Interviewer: The target is molybdenum cofactor biosynthesis protein MoaD, from Bacteroidota: MDRLINFGYLSIQNCCEMITVKAFGIIAEKIKTSELMIDGIPTTDTLLGYLHQQYPELRHMKFSIAVNRKQTVGNTAIPHGAEVALLPPFSGG

The starting design is a 93-residue minibinder: PRREVRELERQIERLLRKYRDREEQEILRLVRRVVRRYGREPPGDPDGFRRDYERIVRRAQRLVRERGDPEALSLLIDVFEAYNAFLEILRQQ

How does it sit?

Designer: All structures and binding effects here come from computation rather than measurement. The binder's fourth helix lies across the target's strands and loops. Its Ser74, Ile77, Asp78 and Glu81 surround target Arg69, while its Phe80, Glu81 and Asn84 meet target Phe24. Binder Leu76 and, from the third helix, Gln61 rest against target Phe90.

Interviewer: What does Arg50Lys do in the binder's third helix?

Designer: It is predicted to improve binding, so this mutant becomes the baseline. Both side chains are positive and neither touches the target steadily, leaving the gain unexplained.

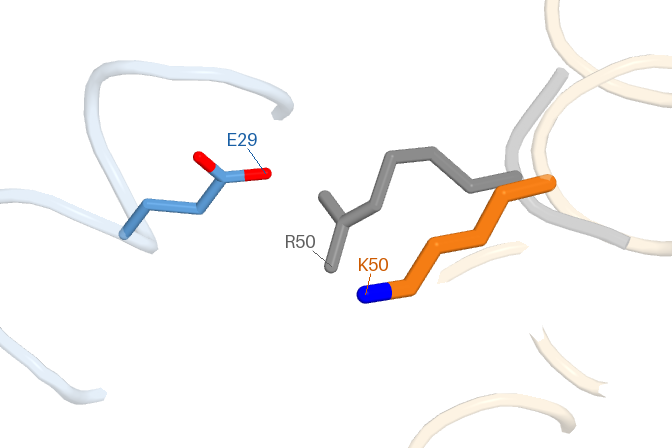
Arg50Lys near target Glu29, with the old side chain gray, the new one orange and target residues blue. These views use one predicted model apiece and draw its polar contacts as dashes; the text counts only contacts that most of the models share.

Interviewer: And Glu54Gly, a turn along?

Designer: Predicted binding is about the same, and the baseline stays. Neither residue has a lasting contact with the target.

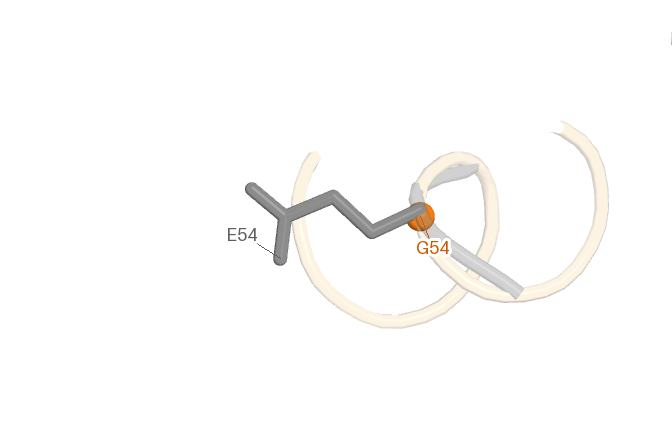
Glu54Gly, with no target residue near enough to draw.

Interviewer: What about Glu4Gln, Phe80Tyr and Glu88Ala together?

Designer: Expected affinity hardly changes, so none is kept. Tyrosine adds a hydroxyl but lies against target Phe24, Leu87 and Pro88 just as phenylalanine does. Binder positions 4 and 88 stay out of steady contact.

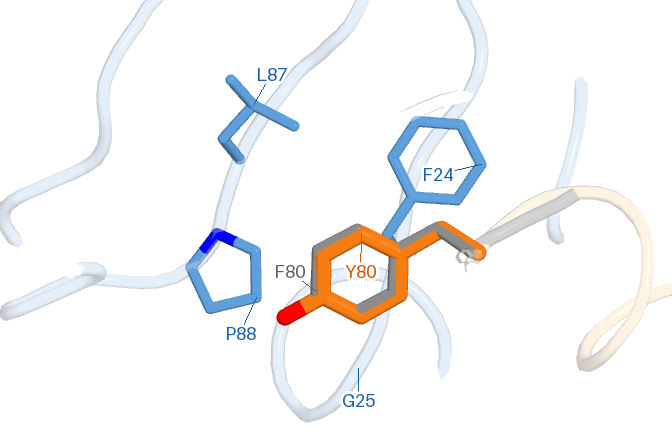
Phe80Tyr with target Phe24, Gly25, Leu87 and Pro88.

Interviewer: And Tyr53Phe, Gln61Glu and Phe80Trp?

Designer: This mutant is predicted to boost binding and becomes the baseline. Trp80 keeps target Phe24 and Pro88 while trading Leu87 for Gly25, where the absence of a side chain may leave room for a broader ring. Glu61 still meets target Phe90 and adds a hydrogen bond to the backbone of target Ser91, which binder Arg58 now touches. Position 53 has no steady contact, but this mutant alone cannot apportion the credit.

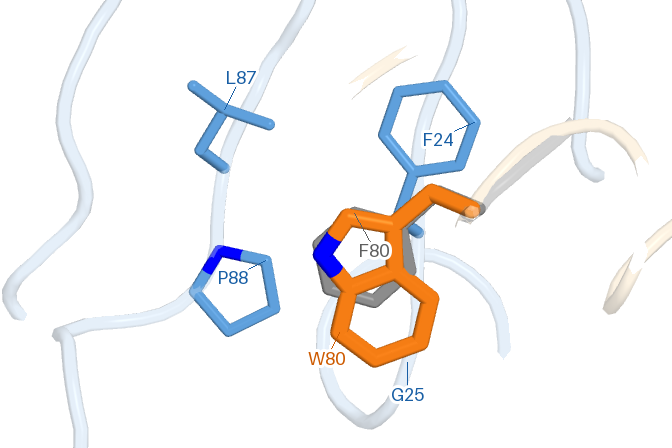
Phe80Trp with target Phe24, Gly25, Leu87 and Pro88.

Interviewer: How do Glu61Gln, Asp69Thr and Trp80Tyr fare?

Designer: They are expected to reduce affinity. Gln61 and Arg58 lose hold of target Ser91, and Tyr80 meets target Leu87 instead of Gly25. The binder's loop position 69 makes no steady contact, so the other substitutions are likelier causes.

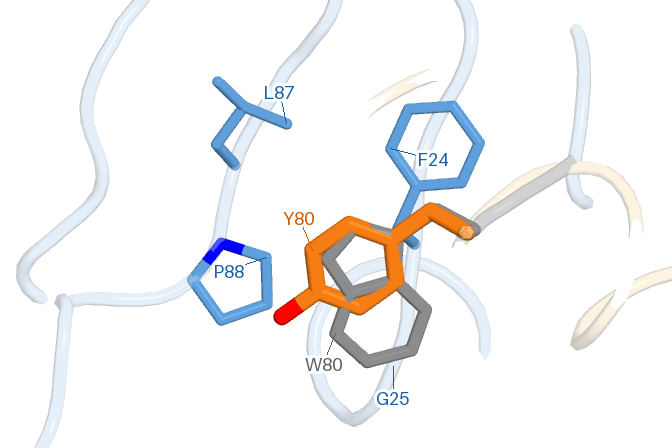
Trp80Tyr with target Phe24, Gly25, Leu87 and Pro88.

Interviewer: What happens with Trp80Asn?

Designer: It is predicted to diminish binding sharply. The small, polar asparagine retains target Phe24 but not Gly25 or Pro88, and binder Arg58 and Glu61 lose their Ser91 contacts. Binder Leu76 and Ile77 pick up target Leu87 and Phe24, apparently too little to replace the ring.

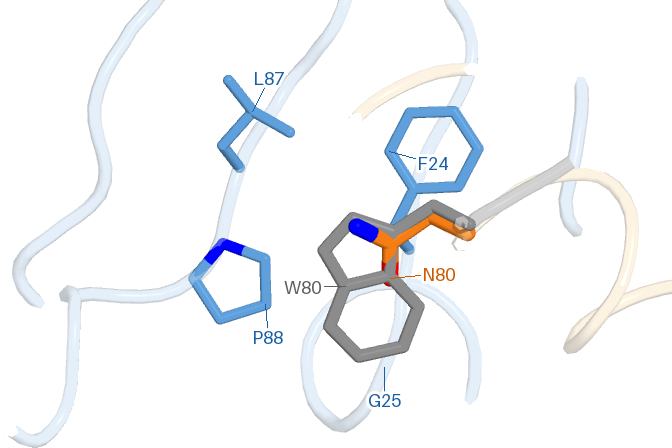
Trp80Asn with target Phe24, Gly25, Leu87 and Pro88.

Interviewer: And Arg58Lys, Arg65Lys and Leu73Arg?

Designer: Together they are predicted to impair binding severely. In the baseline, Arg65 lies against target Phe90 and hydrogen-bonds to the Ser91 backbone. Lys65 loses that bond, as does Glu61, and Lys58 only grazes the serine. Arg73 gains a hydrogen bond to target Gln71 but gives up leucine's contact with target Lys70. Any of these could contribute.

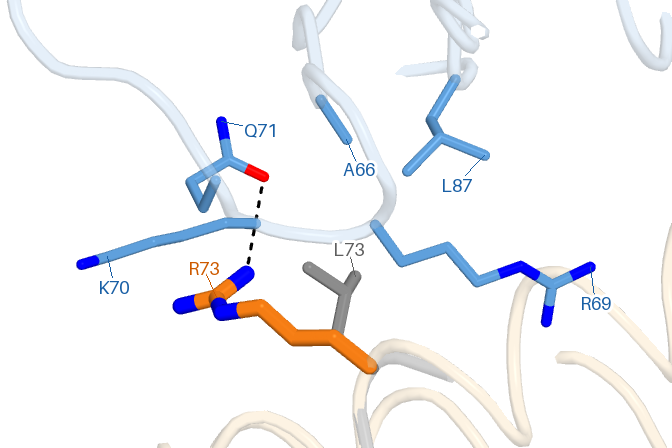
Leu73Arg with target Arg69, Lys70 and Gln71.

Interviewer: What does Asp78Glu do in the fourth helix?

Designer: It is expected to reduce affinity greatly. The salt bridge to target Arg69 survives, but binder Ser74 loses its backbone hydrogen bond to that arginine, and Arg58 leaves target Ser91. The extra methylene may disturb a closely fitted arrangement despite preserving the charge.

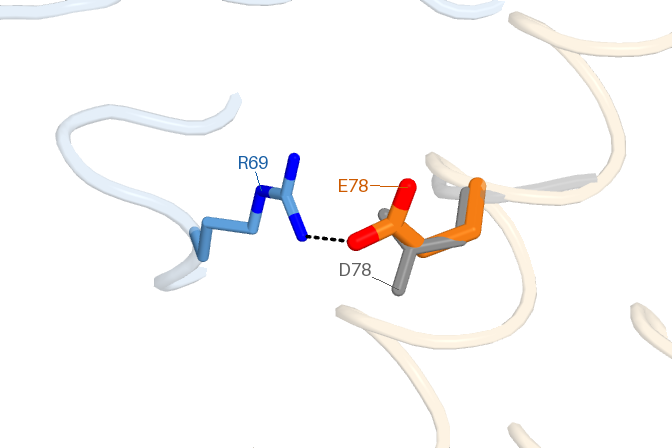
Asp78Glu beside target Arg69.

Interviewer: How about Ala60Val, Pro70Glu and Trp80Tyr?

Designer: That combination is predicted to diminish binding. Position 60 has no steady contact, Glu70 reaches target Lys70, and Ile77 gains target Phe24. Tyr80 again exchanges target Gly25 for Leu87, a plausible source of the loss.

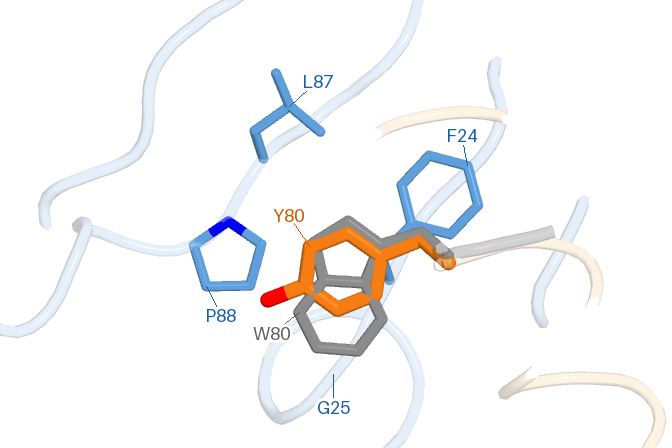
Trp80Tyr among target Phe24, Gly25, Leu87 and Pro88.

Interviewer: And Arg65Tyr alone?

Designer: It is predicted to impair binding. Tyrosine keeps neither the packing against target Phe90 nor the bond to Ser91, and binder Arg58 and Glu61 also let go of that serine. Arginine's long, flexible hydrogen-bond donor seems to suit this loop better than a rigid ring.

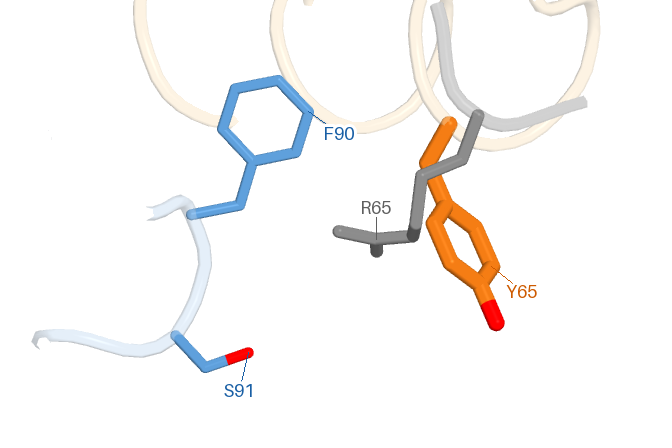
Arg65Tyr with target Phe90 and Ser91.

Interviewer: What does Pro70Glu do by itself?

Designer: Expected affinity is essentially unchanged. At the start of the fourth helix, glutamate touches target Lys70, which proline does not, but forms no salt bridge. The baseline keeps proline.

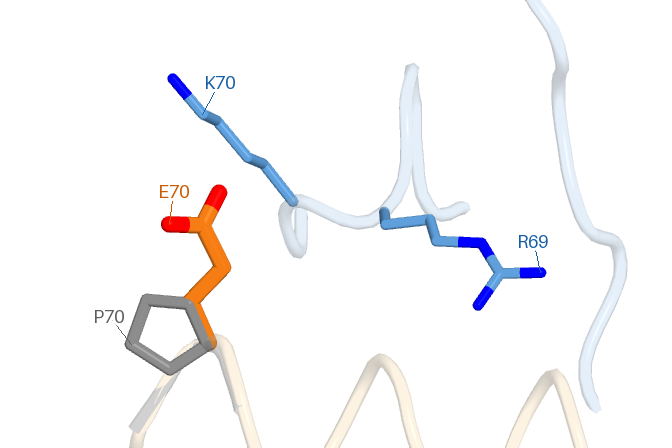
Pro70Glu with target Arg69 and Lys70.

Interviewer: And Ile56Val, Ser74Asp and Trp80Tyr?

Designer: This mutant is predicted to diminish binding greatly. Asp74 replaces serine's side-chain hydrogen bond to target Arg69 with a salt bridge and keeps the backbone bond. However, Tyr80 loses target Gly25, and binder Arg58, Glu61 and Arg65 all lose their Ser91 contacts. Position 56 stays off the interface. Aspartate's own effect cannot be separated out.

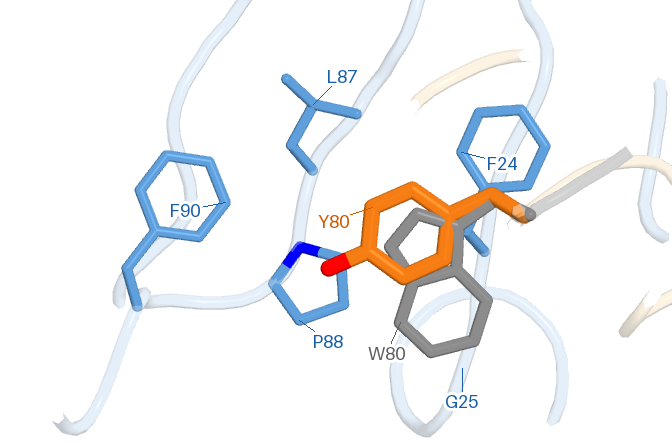
Trp80Tyr with target Phe24, Gly25, Leu87, Pro88 and Phe90.

Interviewer: What about Ser74Tyr?

Designer: The substitution is expected to reduce affinity. The backbone bond to target Arg69 remains, but ring packing replaces serine's side-chain hydrogen bond, and binder Ile77 loses target Ala85. Bulk here may shift the helix.

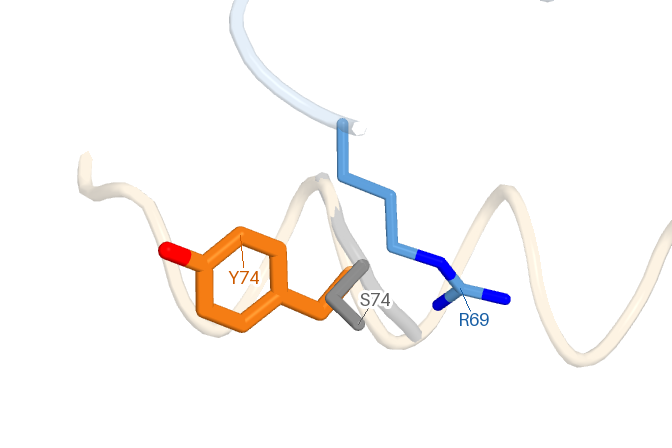
Ser74Tyr beside target Arg69.

Interviewer: And Glu81Lys, Asn84Glu and Glu88Ala?

Designer: They are predicted to impair binding severely. The mutant cannot be placed reliably on the target, so its contacts are unknown. In the baseline, Glu81 forms salt bridges with target Lys22 and Arg69, which lysine would probably repel, and Asn84 bonds to the backbone of target Ala23. Either change could matter.

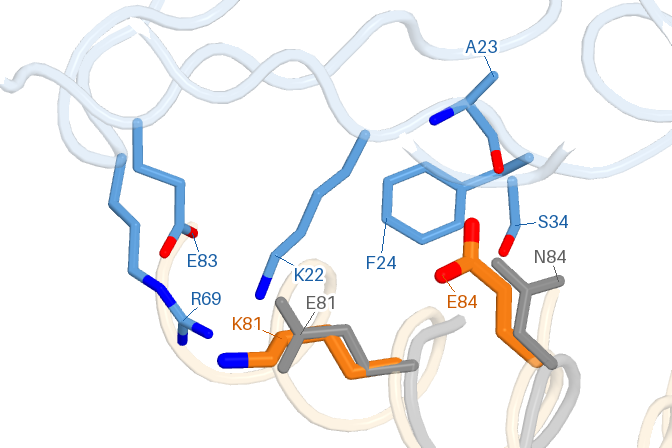
Glu81Lys and Asn84Glu laid onto the baseline's pose, with target Lys22, Ala23, Phe24 and Arg69.

Interviewer: What does Leu30Ala do in the second helix?

Designer: It leaves predicted binding much as it is, and is not kept. Neither side chain engages the target steadily.

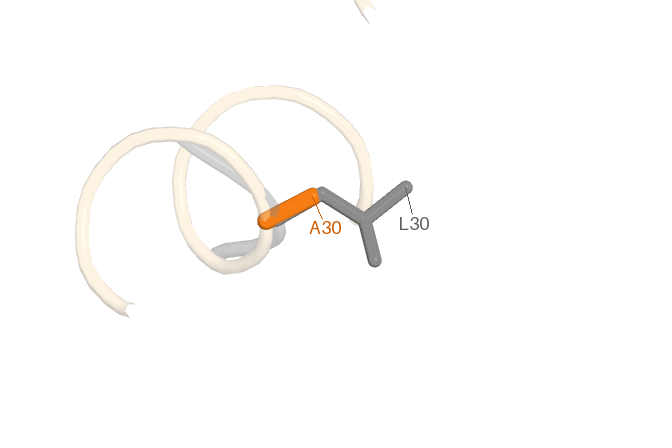
Leu30Ala, with no target residue near enough to draw.

Interviewer: And Asn84Trp?

Designer: Tryptophan there is expected to reduce affinity sharply. It reaches target Ala28 and Ser34, hydrogen-bonding to the latter, but abandons the Ala23 backbone bond and Phe24 packing. Binder Arg58 also loses target Ser91. A compact amide appears to fit this strand better.

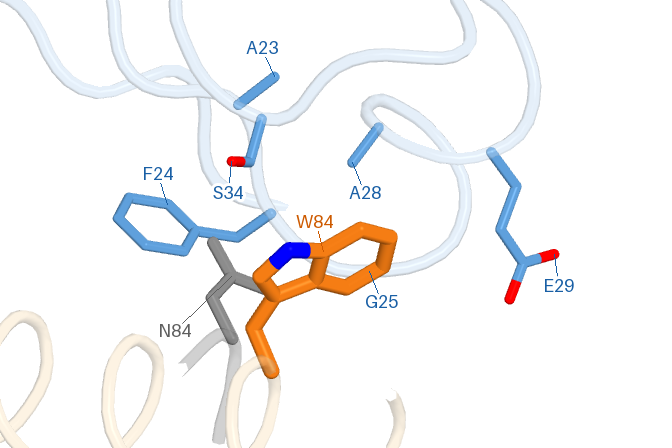
Asn84Trp with target Ala23, Phe24, Ala28 and Ser34.

Interviewer: How do Glu61Gln, Pro70Glu and Trp80Tyr fare?

Designer: They are predicted to diminish binding. Glu70 gains target Lys70, but Tyr80 trades target Gly25 for Leu87, and binder positions 58, 61 and 65 lose their links to target Ser91.

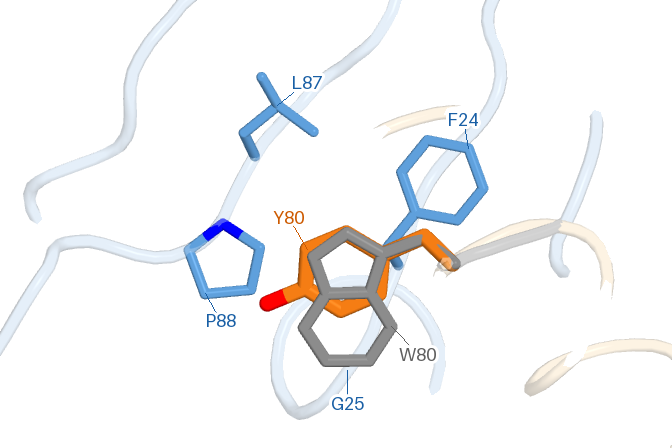
Trp80Tyr beside target Phe24, Gly25, Leu87 and Pro88.

Interviewer: And Trp80Tyr alone?

Designer: By itself it is predicted to impair binding greatly. Tyr80 and Ile77 gain target Leu87, but the ring leaves Gly25, and binder Arg58, Glu61 and Arg65 lose target Ser91. Tryptophan may therefore help seat the third helix too. The contacts do not explain why some combinations containing this substitution suffer less.

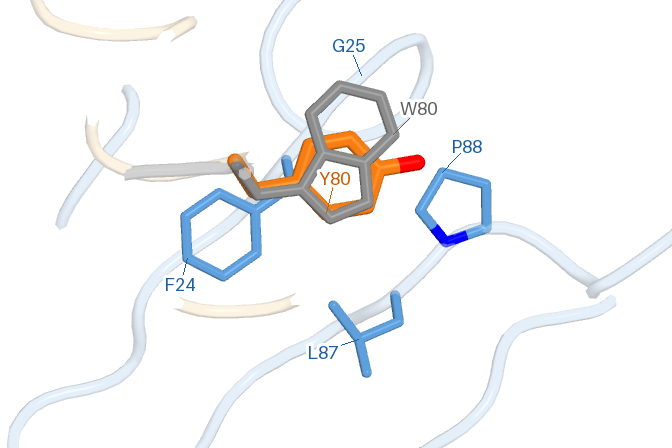
Trp80Tyr with target Phe24, Gly25, Leu87 and Pro88.

Interviewer: What about Lys18Asn, Glu61Leu and Pro70Glu?

Designer: This mutant is expected to reduce affinity greatly. Asn18 removes a positive charge near target Arg69, and Glu70 touches target Lys70. Leu61 still meets target Phe90, but its side chain cannot hydrogen-bond to Ser91. Binder Arg58 and Arg65 lose that serine too, and Trp80 shifts from target Gly25 to Leu87. Leucine is a plausible cause, though not isolated.

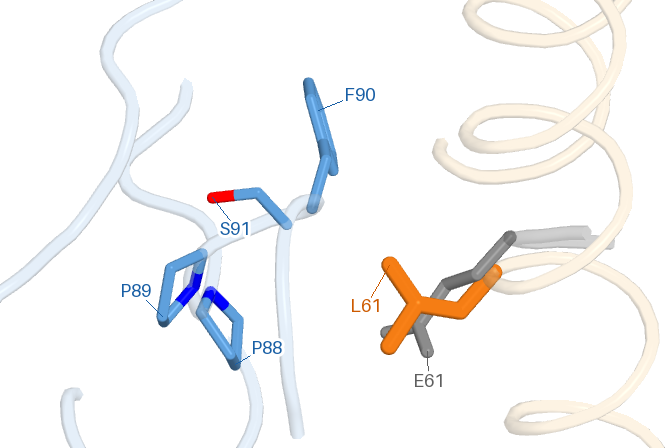
Glu61Leu with target Pro88, Pro89, Phe90 and Ser91.

Interviewer: Which design comes out best overall?

Designer: The one carrying Arg50Lys, Tyr53Phe, Gln61Glu and Phe80Trp, which together are expected to enhance affinity greatly over the start, with a confidently modelled interface: PRREVRELERQIERLLRKYRDREEQEILRLVRRVVRRYGREPPGDPDGFKRDFERIVRRAERLVRERGDPEALSLLIDVWEAYNAFLEILRQQ

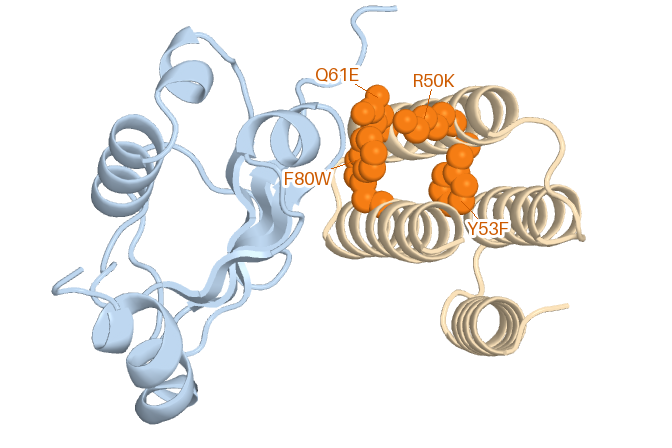
The final complex, target pale blue and binder pale orange, with side chains that differ from the start as orange spheres.

Interviewer: What does this target want from a binder?

Designer: The predictions favor tryptophan at binder position 80, covering target Phe24, Gly25 and Pro88, with a compact Asn84 bonding to the target's Ala23 backbone. Around target Arg69, they favor the binder's small Ser74 and short, acidic Asp78, with Glu81 also bridging to target Lys22. At target Phe90 and Ser91, they favor side chains that both pack and hydrogen-bond: binder Arg65 and probably Glu61, supported by Arg58. Binder Leu73, Leu76 and Ile77 supply nonpolar packing, though none is varied alone.

They disfavor smaller residues at 80, bulky rings at 65, 74 or 84, a longer acid at 78, and probably a positive charge at 81. A new contact is no assurance of better predicted binding, especially when it costs a backbone hydrogen bond.